The target is a YCII-related domain-containing protein from Candidatus Lokiarchaeota archaeon.

Target sequence: MIQNKKYFIGIIKPIREDFISNPTEAENKIMSEHFEYLKKLLKKDELLLAGPAINKENPFGIIIIKASSLGHAKELLFNDPSVKAKIQKVIEFEPFHVSLLKKLKD

Starting binder sequence: MELSPESREALRRVRELLRELAAAGIPMGLWYMYVGELIDRFYDALEEERGIVISEEERRAVRELAQRLINEAQREARAAAAQ

Predicted complex (target, then binder):
Amino acid sequence: MIQNKKYFIGIIKPIREDFISNPTEAENKIMSEHFEYLKKLLKKDELLLAGPAINKENPFGIIIIKASSLGHAKELLFNDPSVKAKIQKVIEFEPFHVSLLKKLKD
Amino acid sequence: MELSPESREALRRVRELLRELAAAGIPMGLWYMYVGELIDRFYDALEEERGIVISEEERRAVRELAQRLINEAQREARAAAAQ
């Protein structure tokens, strides 16, 4: 039996300490591109969910990718414009198992 | 370019959202996400509820204008905090 991991969790953080409280205009533009990138992944069924932990002192974002392989998931995560532009860095990347998920819209 | 009435309404809502984010103390580095969510859902609702489809070109122009609104709101928030 082949065990294929279907989901992968990425955790990303701003590189610059002052970013979350005081982003530059150039950083804001790249972050808007990051949002559009994640929307593209969502439309292609390559993203399960994404969102920030709202915290001024320890900001981070969660990105859960759906992919057929570890290598592909890594490509999707590291192709994020905010990661490529070194505004954010990946601090965690692991296979992820969805054990429990609330059913939406009964 | 000349924006549709619908796109002008989207930008009005972005301005209101930015005021609410500032008042609620949401970190400025997160404002791009809330603005992007608002715009995305606004256009989806137009299509789903009214059958109105706004071109990708116009939607991109709205996103660019919204980016300028974010920058302006952040400058205003910084100025207010410096007092």
């Amino acid at each position: 039996m082949i065990q294929n991991k279907k989901y992968f969790i990425g955790i990303i953080k701003p590189i610059r300490e002052d970013f979350i409280s005081n982003p530059t205009e150039a950083e804001n533009k790249i972050m808007s591109e990051h949002f559009e990138y994640l929307k593209k992944l969502l439309k292609k069924d390559e993203l399960l969910l994404a969102g920030p932990a709202i915290n001024k002192e320890n900001p981070f974002g969660i990105i859960i990718i759906k992919a057929s392989s570890l290598g592909h998931a890594k490509e999707l995560l590291f192709n994020d414009p905010s990661v490529k532009a070194k505004i954010q860095k990946v601090i965690e990347f692991e296979p992820f198992h969805v054990s429990l998920l609330k059913k939406l819209k009964d | 370019m000349e924006l549709s009435p619908e796109s002008r309404e989207a930008l009005r809502r972005v301005r209101e959202l930015l005021r609410e984010l500032a008042a609620a103390g949401i970190p400025m580095g997160l404002w791009y996400m809330y603005v992007g969510e608002l715009i995305d859902r606004f256009y989806d609702a137009l299509e789903e509820e009214r059958g109105i489809v706004i071109s990708e070109e116009e939607r991109r122009a709205v996103r660019e204008l919204a980016q300028r609104l974010i920058n302006e709101a952040q400058r205003e928030a910084r100025a207010a905090a410096a007092q």

Every structure and every effect on binding described here comes from computation, not experiment.

Problem. The starting binder, our working design, receives Tyr32Phe, Glu37Ala, Asn71Gln and Arg78Glu. Tyr32 packs against target Met31, His34 and Phe35, and Glu37 against Phe35. Asn71 hydrogen-bonds to target Asn28, and Arg78 to Asn22 and the Pro23 backbone. Do the mutations help or harm predicted binding?

Solution. They harm it greatly. Phe32 keeps its packing, but Ala37 only grazes target Phe35 and those hydrogen bonds vanish, plausibly explaining the loss. Mutations are discarded unless they improve the working design.

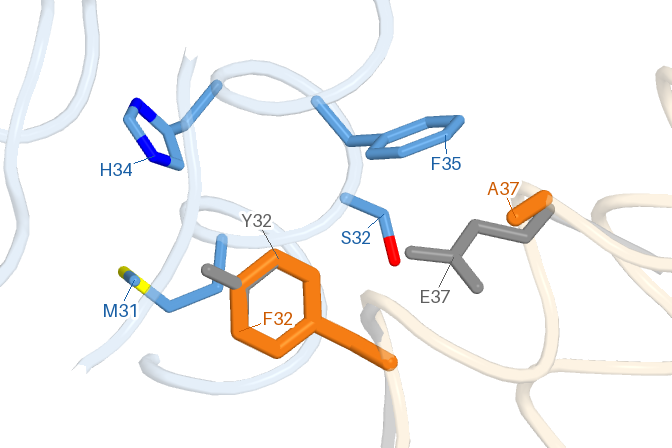
Tyr32Phe and Glu37Ala near target Met31, His34 and Phe35, with old side chains gray, new ones orange and target residues blue. Each close-up shows one of several predicted models, with close polar atoms joined by dashes; only those that persist from model to model count as bonds in the text.

Problem. Loop residue Pro27 rests on target Ile20 and Lys56, while Tyr34 brushes target Ile54. Do Pro27Asn and Tyr34Asn strengthen predicted binding?

Solution. No, it weakens sharply. No reliable binding arrangement emerges; perhaps small polar side chains serve these isoleucines poorly.

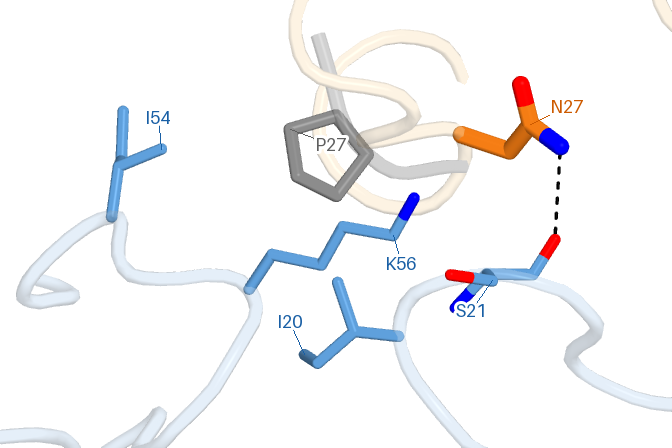
Pro27Asn near target Ile20 and Lys56.

Problem. Take Gly25Asp and Tyr32Leu. Gly25, in the loop, skims target Lys56; Tyr32 covers target Met31, His34 and Phe35. Is this design predicted to bind worse?

Solution. Yes, worse. Asp25 gains a salt bridge to target Lys56, but Leu32 loses target His34 and Phe35, which probably favor an aromatic partner.

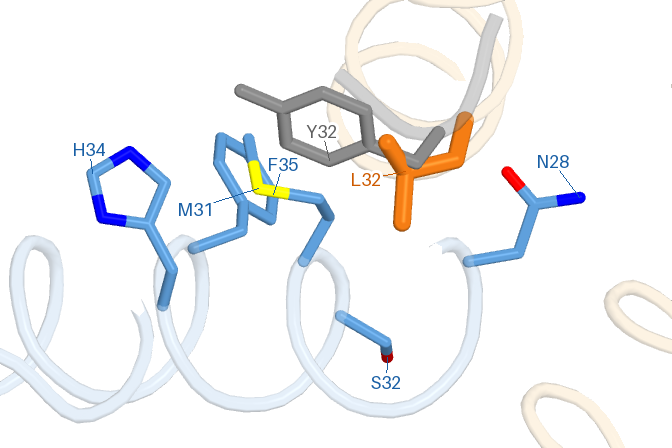
Tyr32Leu near target Met31, Ser32, His34 and Phe35.

Problem. Consider Pro27Lys, Tyr32Leu, Met33Arg and Tyr34Trp. Met33 lies against target Phe35 and Pro52; the others meet the loop, helix and Ile54 contacts just described on the target. Is the predicted effect neutral?

Solution. No, it is highly detrimental. The binder's placement becomes uncertain. Charge beside nonpolar residues may contribute, but no single mutation can be blamed.

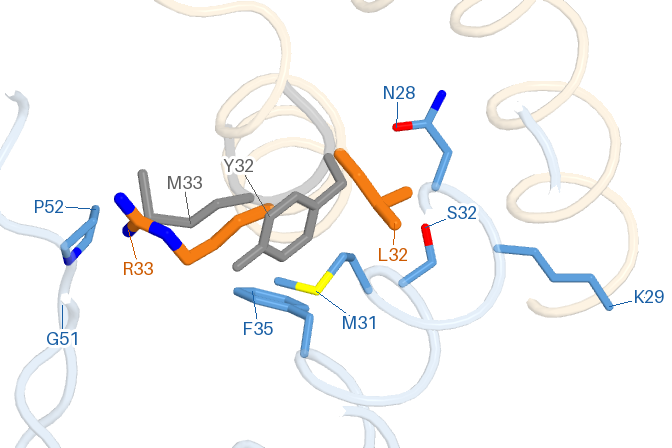
Tyr32Leu and Met33Arg, overlaid on the earlier pose, near target Met31, Phe35 and Pro52.

Problem. Now come Met33Phe, Glu37Asp, Gln67Met and Arg78Tyr. Met33 and Glu37 share target Phe35; Gln67 and Arg78 hydrogen-bond to target Ser32 and Asn22, respectively. Would the modelled design bind less well?

Solution. Yes, far less well. Phe33 preserves its contacts, but the shorter Asp37 scarcely reaches target Phe35. Met67 and Tyr78 pack without hydrogen bonding, a likely cost.

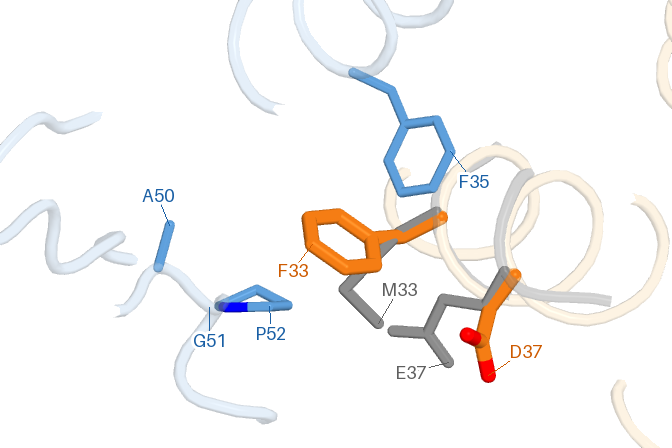
Met33Phe and Glu37Asp near target Phe35 and Pro52.

Problem. Pro27 touches target Ile20 and Lys56, and Leu30 touches Ile20, Pro52 and Ile54. Gly36 grazes target Phe35, and Asp40 pairs with target Lys39. What do Pro27Leu, Leu30Ile, Gly36Asp and Asp40Glu do to predicted affinity?

Solution. They leave it about the same, so none is kept. Leu27 and Glu40 preserve their contacts. Ile30 retains only target Ile54, while Asp36 packs against target Phe35 and hydrogen-bonds to Ser32. Gains and losses may cancel.

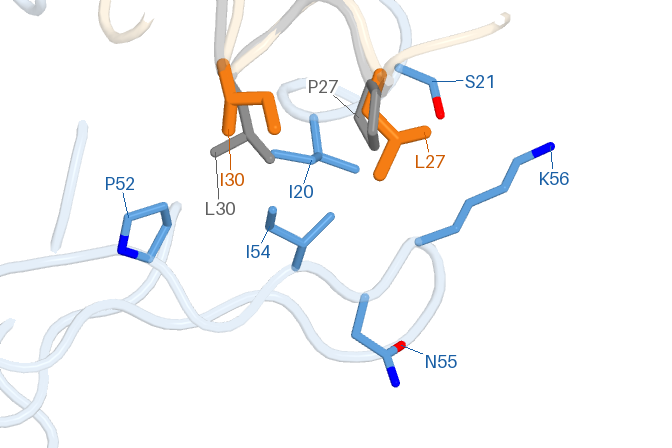
Pro27Leu and Leu30Ile near target Ile20, Pro52, Ile54 and Lys56.

Problem. Take Gly29Trp, Leu30Trp, Ile70Tyr and Arg78Lys. Gly29 makes a backbone hydrogen bond with target Ile20, which Leu30 also touches. Ile70 skims target Asn28, and Arg78 holds target Asn22 and Pro23. Help or harm, in the prediction?

Solution. Severe harm. Trp29 finds broad new packing and Tyr70 bonds to target Asn28, but the backbone bonds from position 29 to target Ile20 and from 78 to Pro23 disappear. Bulk probably displaces a close fit.

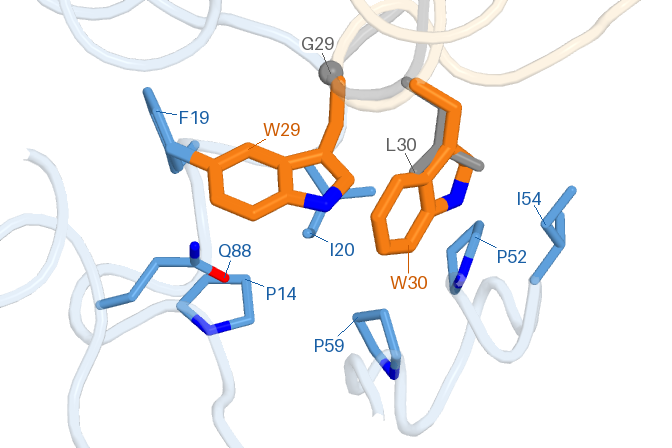
Gly29Trp and Leu30Trp near target Phe19, Ile20, Pro52 and Ile54.

Problem. Tyr32 packs against the target's helix, and Arg75 forms a salt bridge with target Glu25. Do Tyr32Asp and Arg75Glu bring stronger computed binding?

Solution. No, much weaker, with no dependable pose. Presumably one acid suits the largely nonpolar patch poorly and the other repels target Glu25.

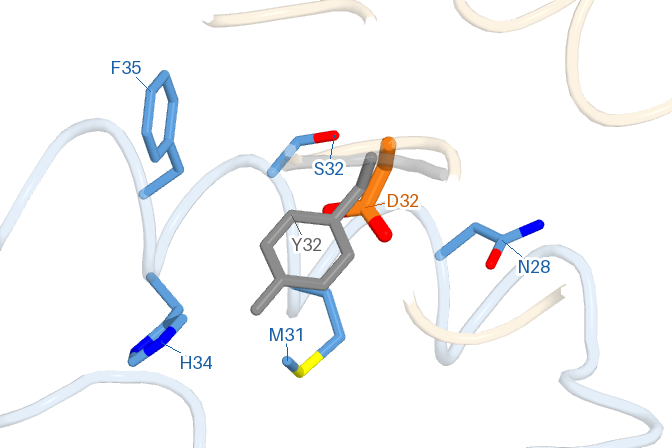
Tyr32Asp near target Met31, His34 and Phe35.

Problem. Leu30 contacts target Ile20, Pro52 and Ile54; Arg63 pairs with target Glu36. Is the Leu30Pro, Arg63Tyr design a worse predicted binder?

Solution. Yes, far worse. Pro30 loses target Pro52, and uncharged Tyr63 cannot make the salt bridge. Proline may also disturb the binder's helix.

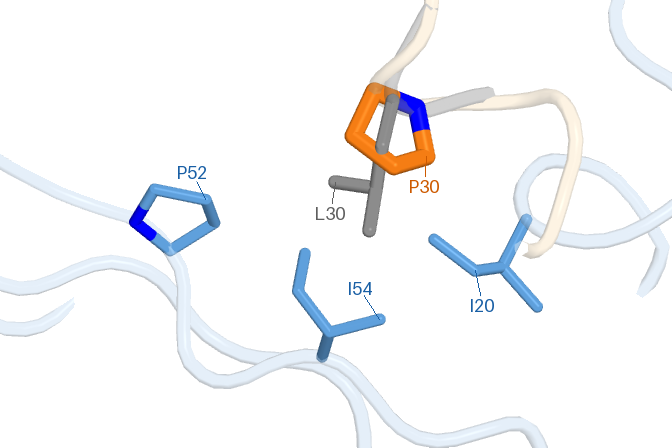
Leu30Pro near target Ile20, Pro52 and Ile54.

Problem. Consider Pro27Leu, Tyr32His, Met33Glu and Arg78Val. Pro27 rests on target Ile20, Tyr32 and Met33 on target Phe35, and Arg78 bonds to target Asn22 and Pro23. Is the modelled change neutral?

Solution. No, strongly detrimental. His32 keeps only target Met31, and Glu33 brings charge against target Phe35 and Pro52, both likely costs. Binder Gln74 takes over the hydrogen bonds Val78 cannot make, apparently without compensating.

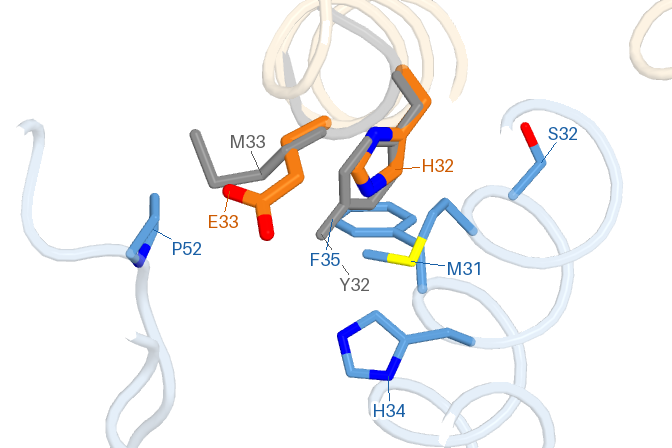
Tyr32His and Met33Glu near target Met31, Phe35 and Pro52.

Problem. Glu37 touches target Phe35, Asp40 pairs with target Lys39, and Asn71 and Gln74 hydrogen-bond to target Asn28. With Glu37Leu, Asp40Gln, Asn71Ser and Gln74Lys, would we expect poorer binding?

Solution. Yes, poorer binding is predicted. Leu37 and Gln40 keep their partners, though the salt bridge becomes a hydrogen bond. Ser71 and Lys74 turn to target Glu25 and Pro23; abandoning Asn28 may be the cost.

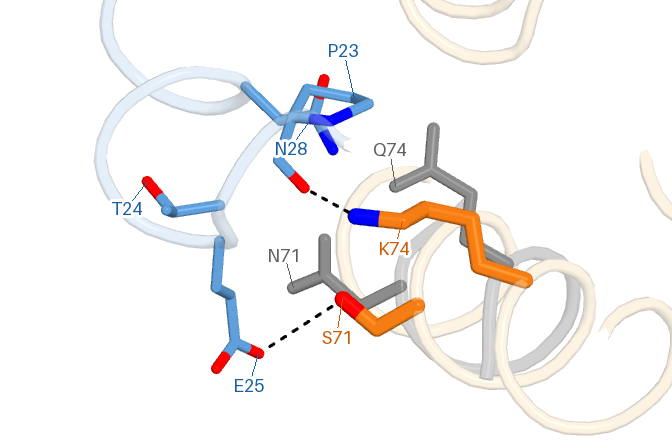
Gln74Lys and Asn71Ser near target Pro23, Glu25 and Asn28.

Problem. Take Gly29Val, Met33Ile, Ile70Leu and Gln74Tyr. Gly29 bonds to target Ile20, Met33 meets target Phe35 and Pro52, and the other two face target Asn28. What happens to predicted affinity?

Solution. It falls steeply. Without a trustworthy pose, crowding by the branched Val29 is only a guess.

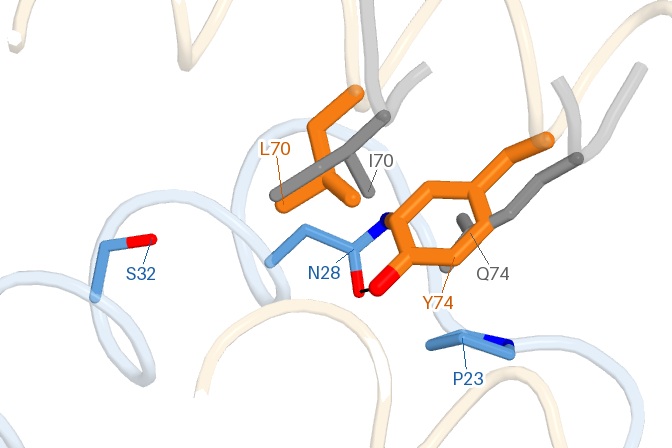
Gln74Tyr and Ile70Leu near target Pro23, Asn28 and Ser32.

Problem. Gly25, Gly29, Met33 and Ile70 lie by target Lys56, Ile20, Phe35 and Asn28, respectively. Do Gly25Ala, Gly29Asp, Met33Gln and Ile70Arg help or harm modelled binding?

Solution. They harm it badly, leaving the complex poorly defined. Polar groups at 29 and 33 may be unwelcome on this hydrophobic surface.

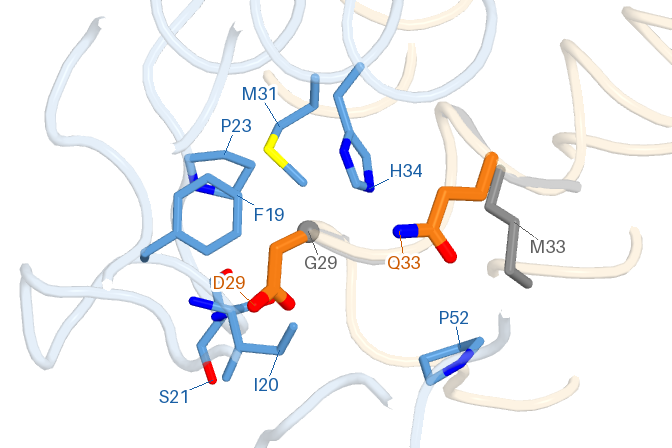
Met33Gln and Gly29Asp, overlaid on the earlier pose, near target Phe19, Ile20 and Pro52.

Problem. Leu30 and Tyr32 pack around target Ile54 and Phe35, respectively; Asp40 pairs with target Lys39, and Gln74 bonds to target Asn28. Do Leu30Tyr, Tyr32Trp, Asp40Ser and Gln74Ala strengthen predicted binding?

Solution. No, it weakens greatly. Tyr30 moves toward target Phe19 and Met31, and Trp32 toward Asn28 and Ser32. Ser40 and Ala74 make no lasting contact. The binder seems to have slipped.

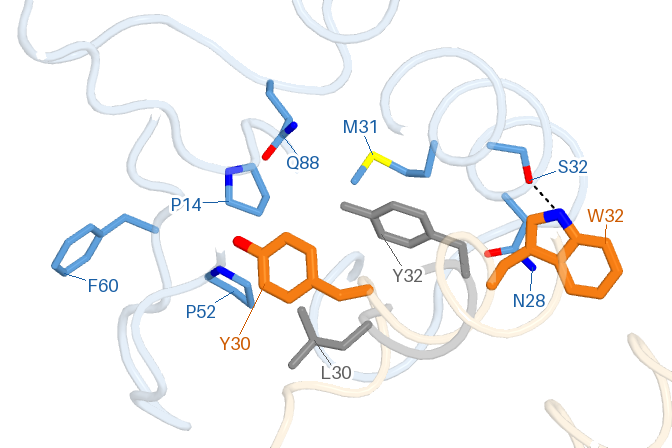
Leu30Tyr and Tyr32Trp near target Asn28, Met31, Ser32 and Pro52.

Problem. Now take only Leu30Tyr and Asp40Ser. Leu30 packs against target Ile20, Pro52 and Ile54, and Asp40 pairs with target Lys39. Is this design predicted to bind worse?

Solution. No, better, and it becomes the working design. Tyr30 keeps the packing and adds hydrogen bonds to the backbone of target Ala53 and Asn55, probably outweighing the salt bridge Ser40 gives up. The previous design's loss therefore involves Tyr32Trp, Gln74Ala or both, in that combination.

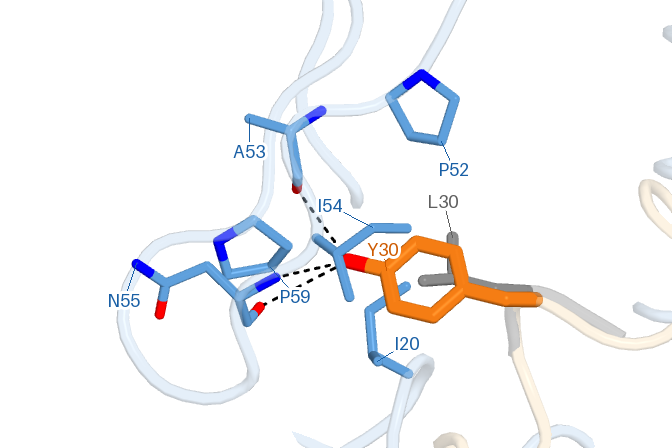
Leu30Tyr near target Ile20, Pro52, Ala53, Ile54 and Asn55.

Problem. Add Pro27Ala, Met28Val, Gly29Ile and Ile70Leu. Pro27 packs against target Ile20, the backbones of Met28 and Gly29 bond to it, and Ile70 brushes target Asn28. Is the predicted effect neutral?

Solution. No, detrimental. Ile29 packs against target Phe19 and Ile20, and Leu70 against Asn28, but Ala27 loses contact and both backbone bonds go. Again, position 29 seems short of room.

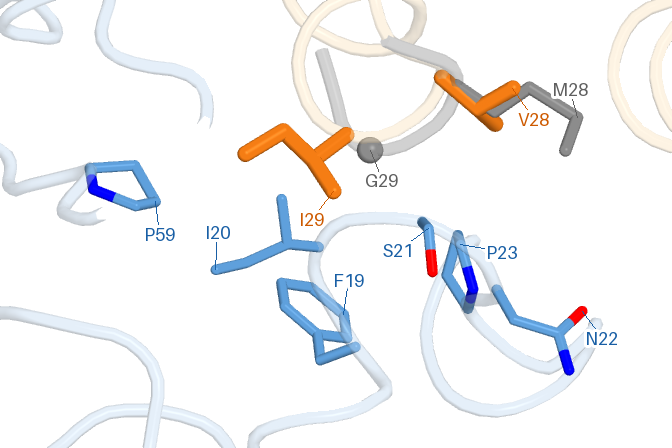
Gly29Ile and Met28Val near target Phe19, Ile20 and Pro23.

Problem. Tyr32 and Met33 pack against target Phe35, Gly36 just reaches it, and Gln67 hydrogen-bonds to target Ser32. With Tyr32Trp, Met33Leu, Gly36Met and Gln67Val, would the modelled design bind less well?

Solution. No, it would bind better, and all four join the working design. Trp32 now holds target Met31, His34 and Phe35, and Leu33 retains Phe35 and Pro52. Met36 packs against target Ser32 and Phe35, Val67 meets target Lys29, and binder Asp44 gains a salt bridge to target Lys39. Fuller coverage of Phe35 probably helps, though the credit is shared.

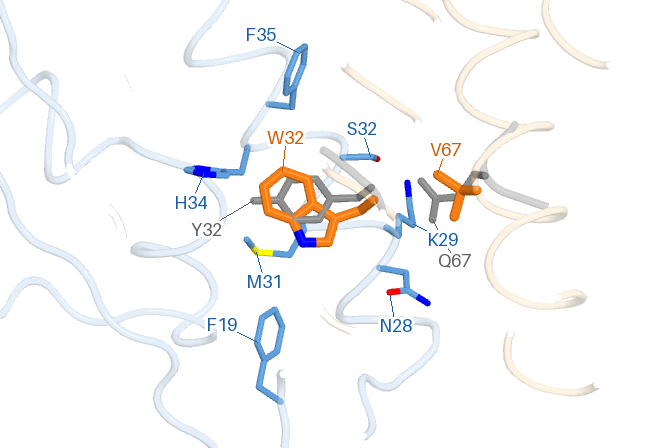
Tyr32Trp and Gln67Val near target Lys29, Met31, His34 and Phe35.

Problem. Tyr30 bonds to target Asn55, Asp44 to Lys39, Asn71 to Asn28, and Arg78 to Asn22 and Pro23. What do Tyr30Ala, Asp44Gly, Asn71Gln and Arg78Asn do to computed affinity?

Solution. They reduce it. Ala30 keeps only target Ile54, and Gly44 loses the salt bridge. Gln71 switches its bond to target Glu25, and Asn78 retains only Asn22. Any of these losses could contribute.

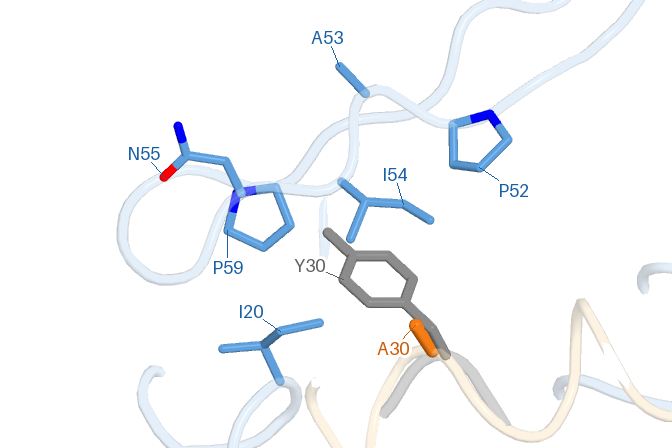
Tyr30Ala near target Ile20, Ile54 and Asn55.

Problem. Arg59 sits near the like-charged target Lys39, and Gln74 bonds to target Asn28. Do Arg59Gln and Gln74Lys help or harm predicted binding?

Solution. They harm it. Gln59 removes the like charge, and Lys74 bonds to target Asn22 and Pro23. These apparent gains leave the result unexplained, unless leaving Asn28 costs more.

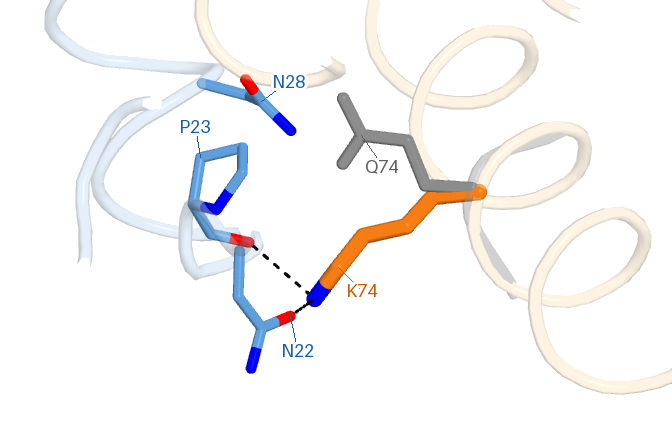
Gln74Lys near target Asn22, Pro23 and Asn28.

The best design carries Leu30Tyr, Tyr32Trp, Met33Leu, Gly36Met, Asp40Ser and Gln67Val. Its interface is confidently modelled, and it is predicted to bind far better than the start.

Final binder sequence: MELSPESREALRRVRELLRELAAAGIPMGYWWLYVMELISRFYDALEEERGIVISEEERRAVRELAVRLINEAQREARAAAAQ

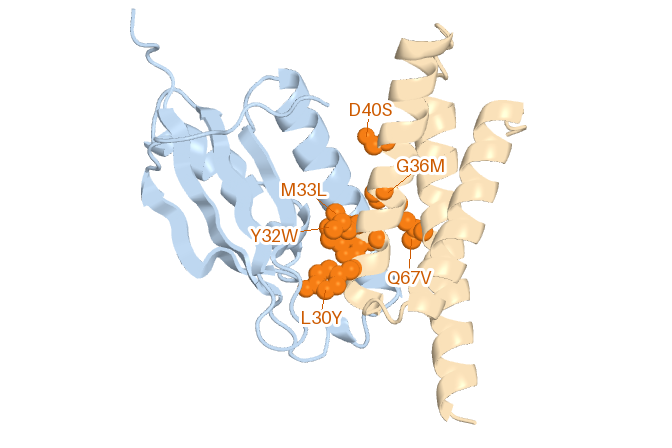
The final complex, with the target pale blue, the binder pale orange and mutated side chains as orange spheres.

What does this target want? Because mutations come in groups, each preference is an inference. The predictions favor glycine at binder position 29, its backbone bonded to target Ile20, and tyrosine at 30, packing against target Ile54 while bonding to the adjacent backbone. They favor a large aromatic at 32 and hydrophobic side chains at 33 and 36 around target Phe35.

Along the polar edge, they favor keeping binder Asn71 and Gln74 for target Asn28, Arg78 for target Asn22 and Pro23, and salt bridges from binder Arg63, Arg75 and Asp44 to target Glu36, Glu25 and Lys39, respectively. They disfavor any side chain tried at 29, small or acidic residues at 32, polar residues at 33, and trading the edge's established bonds for new ones.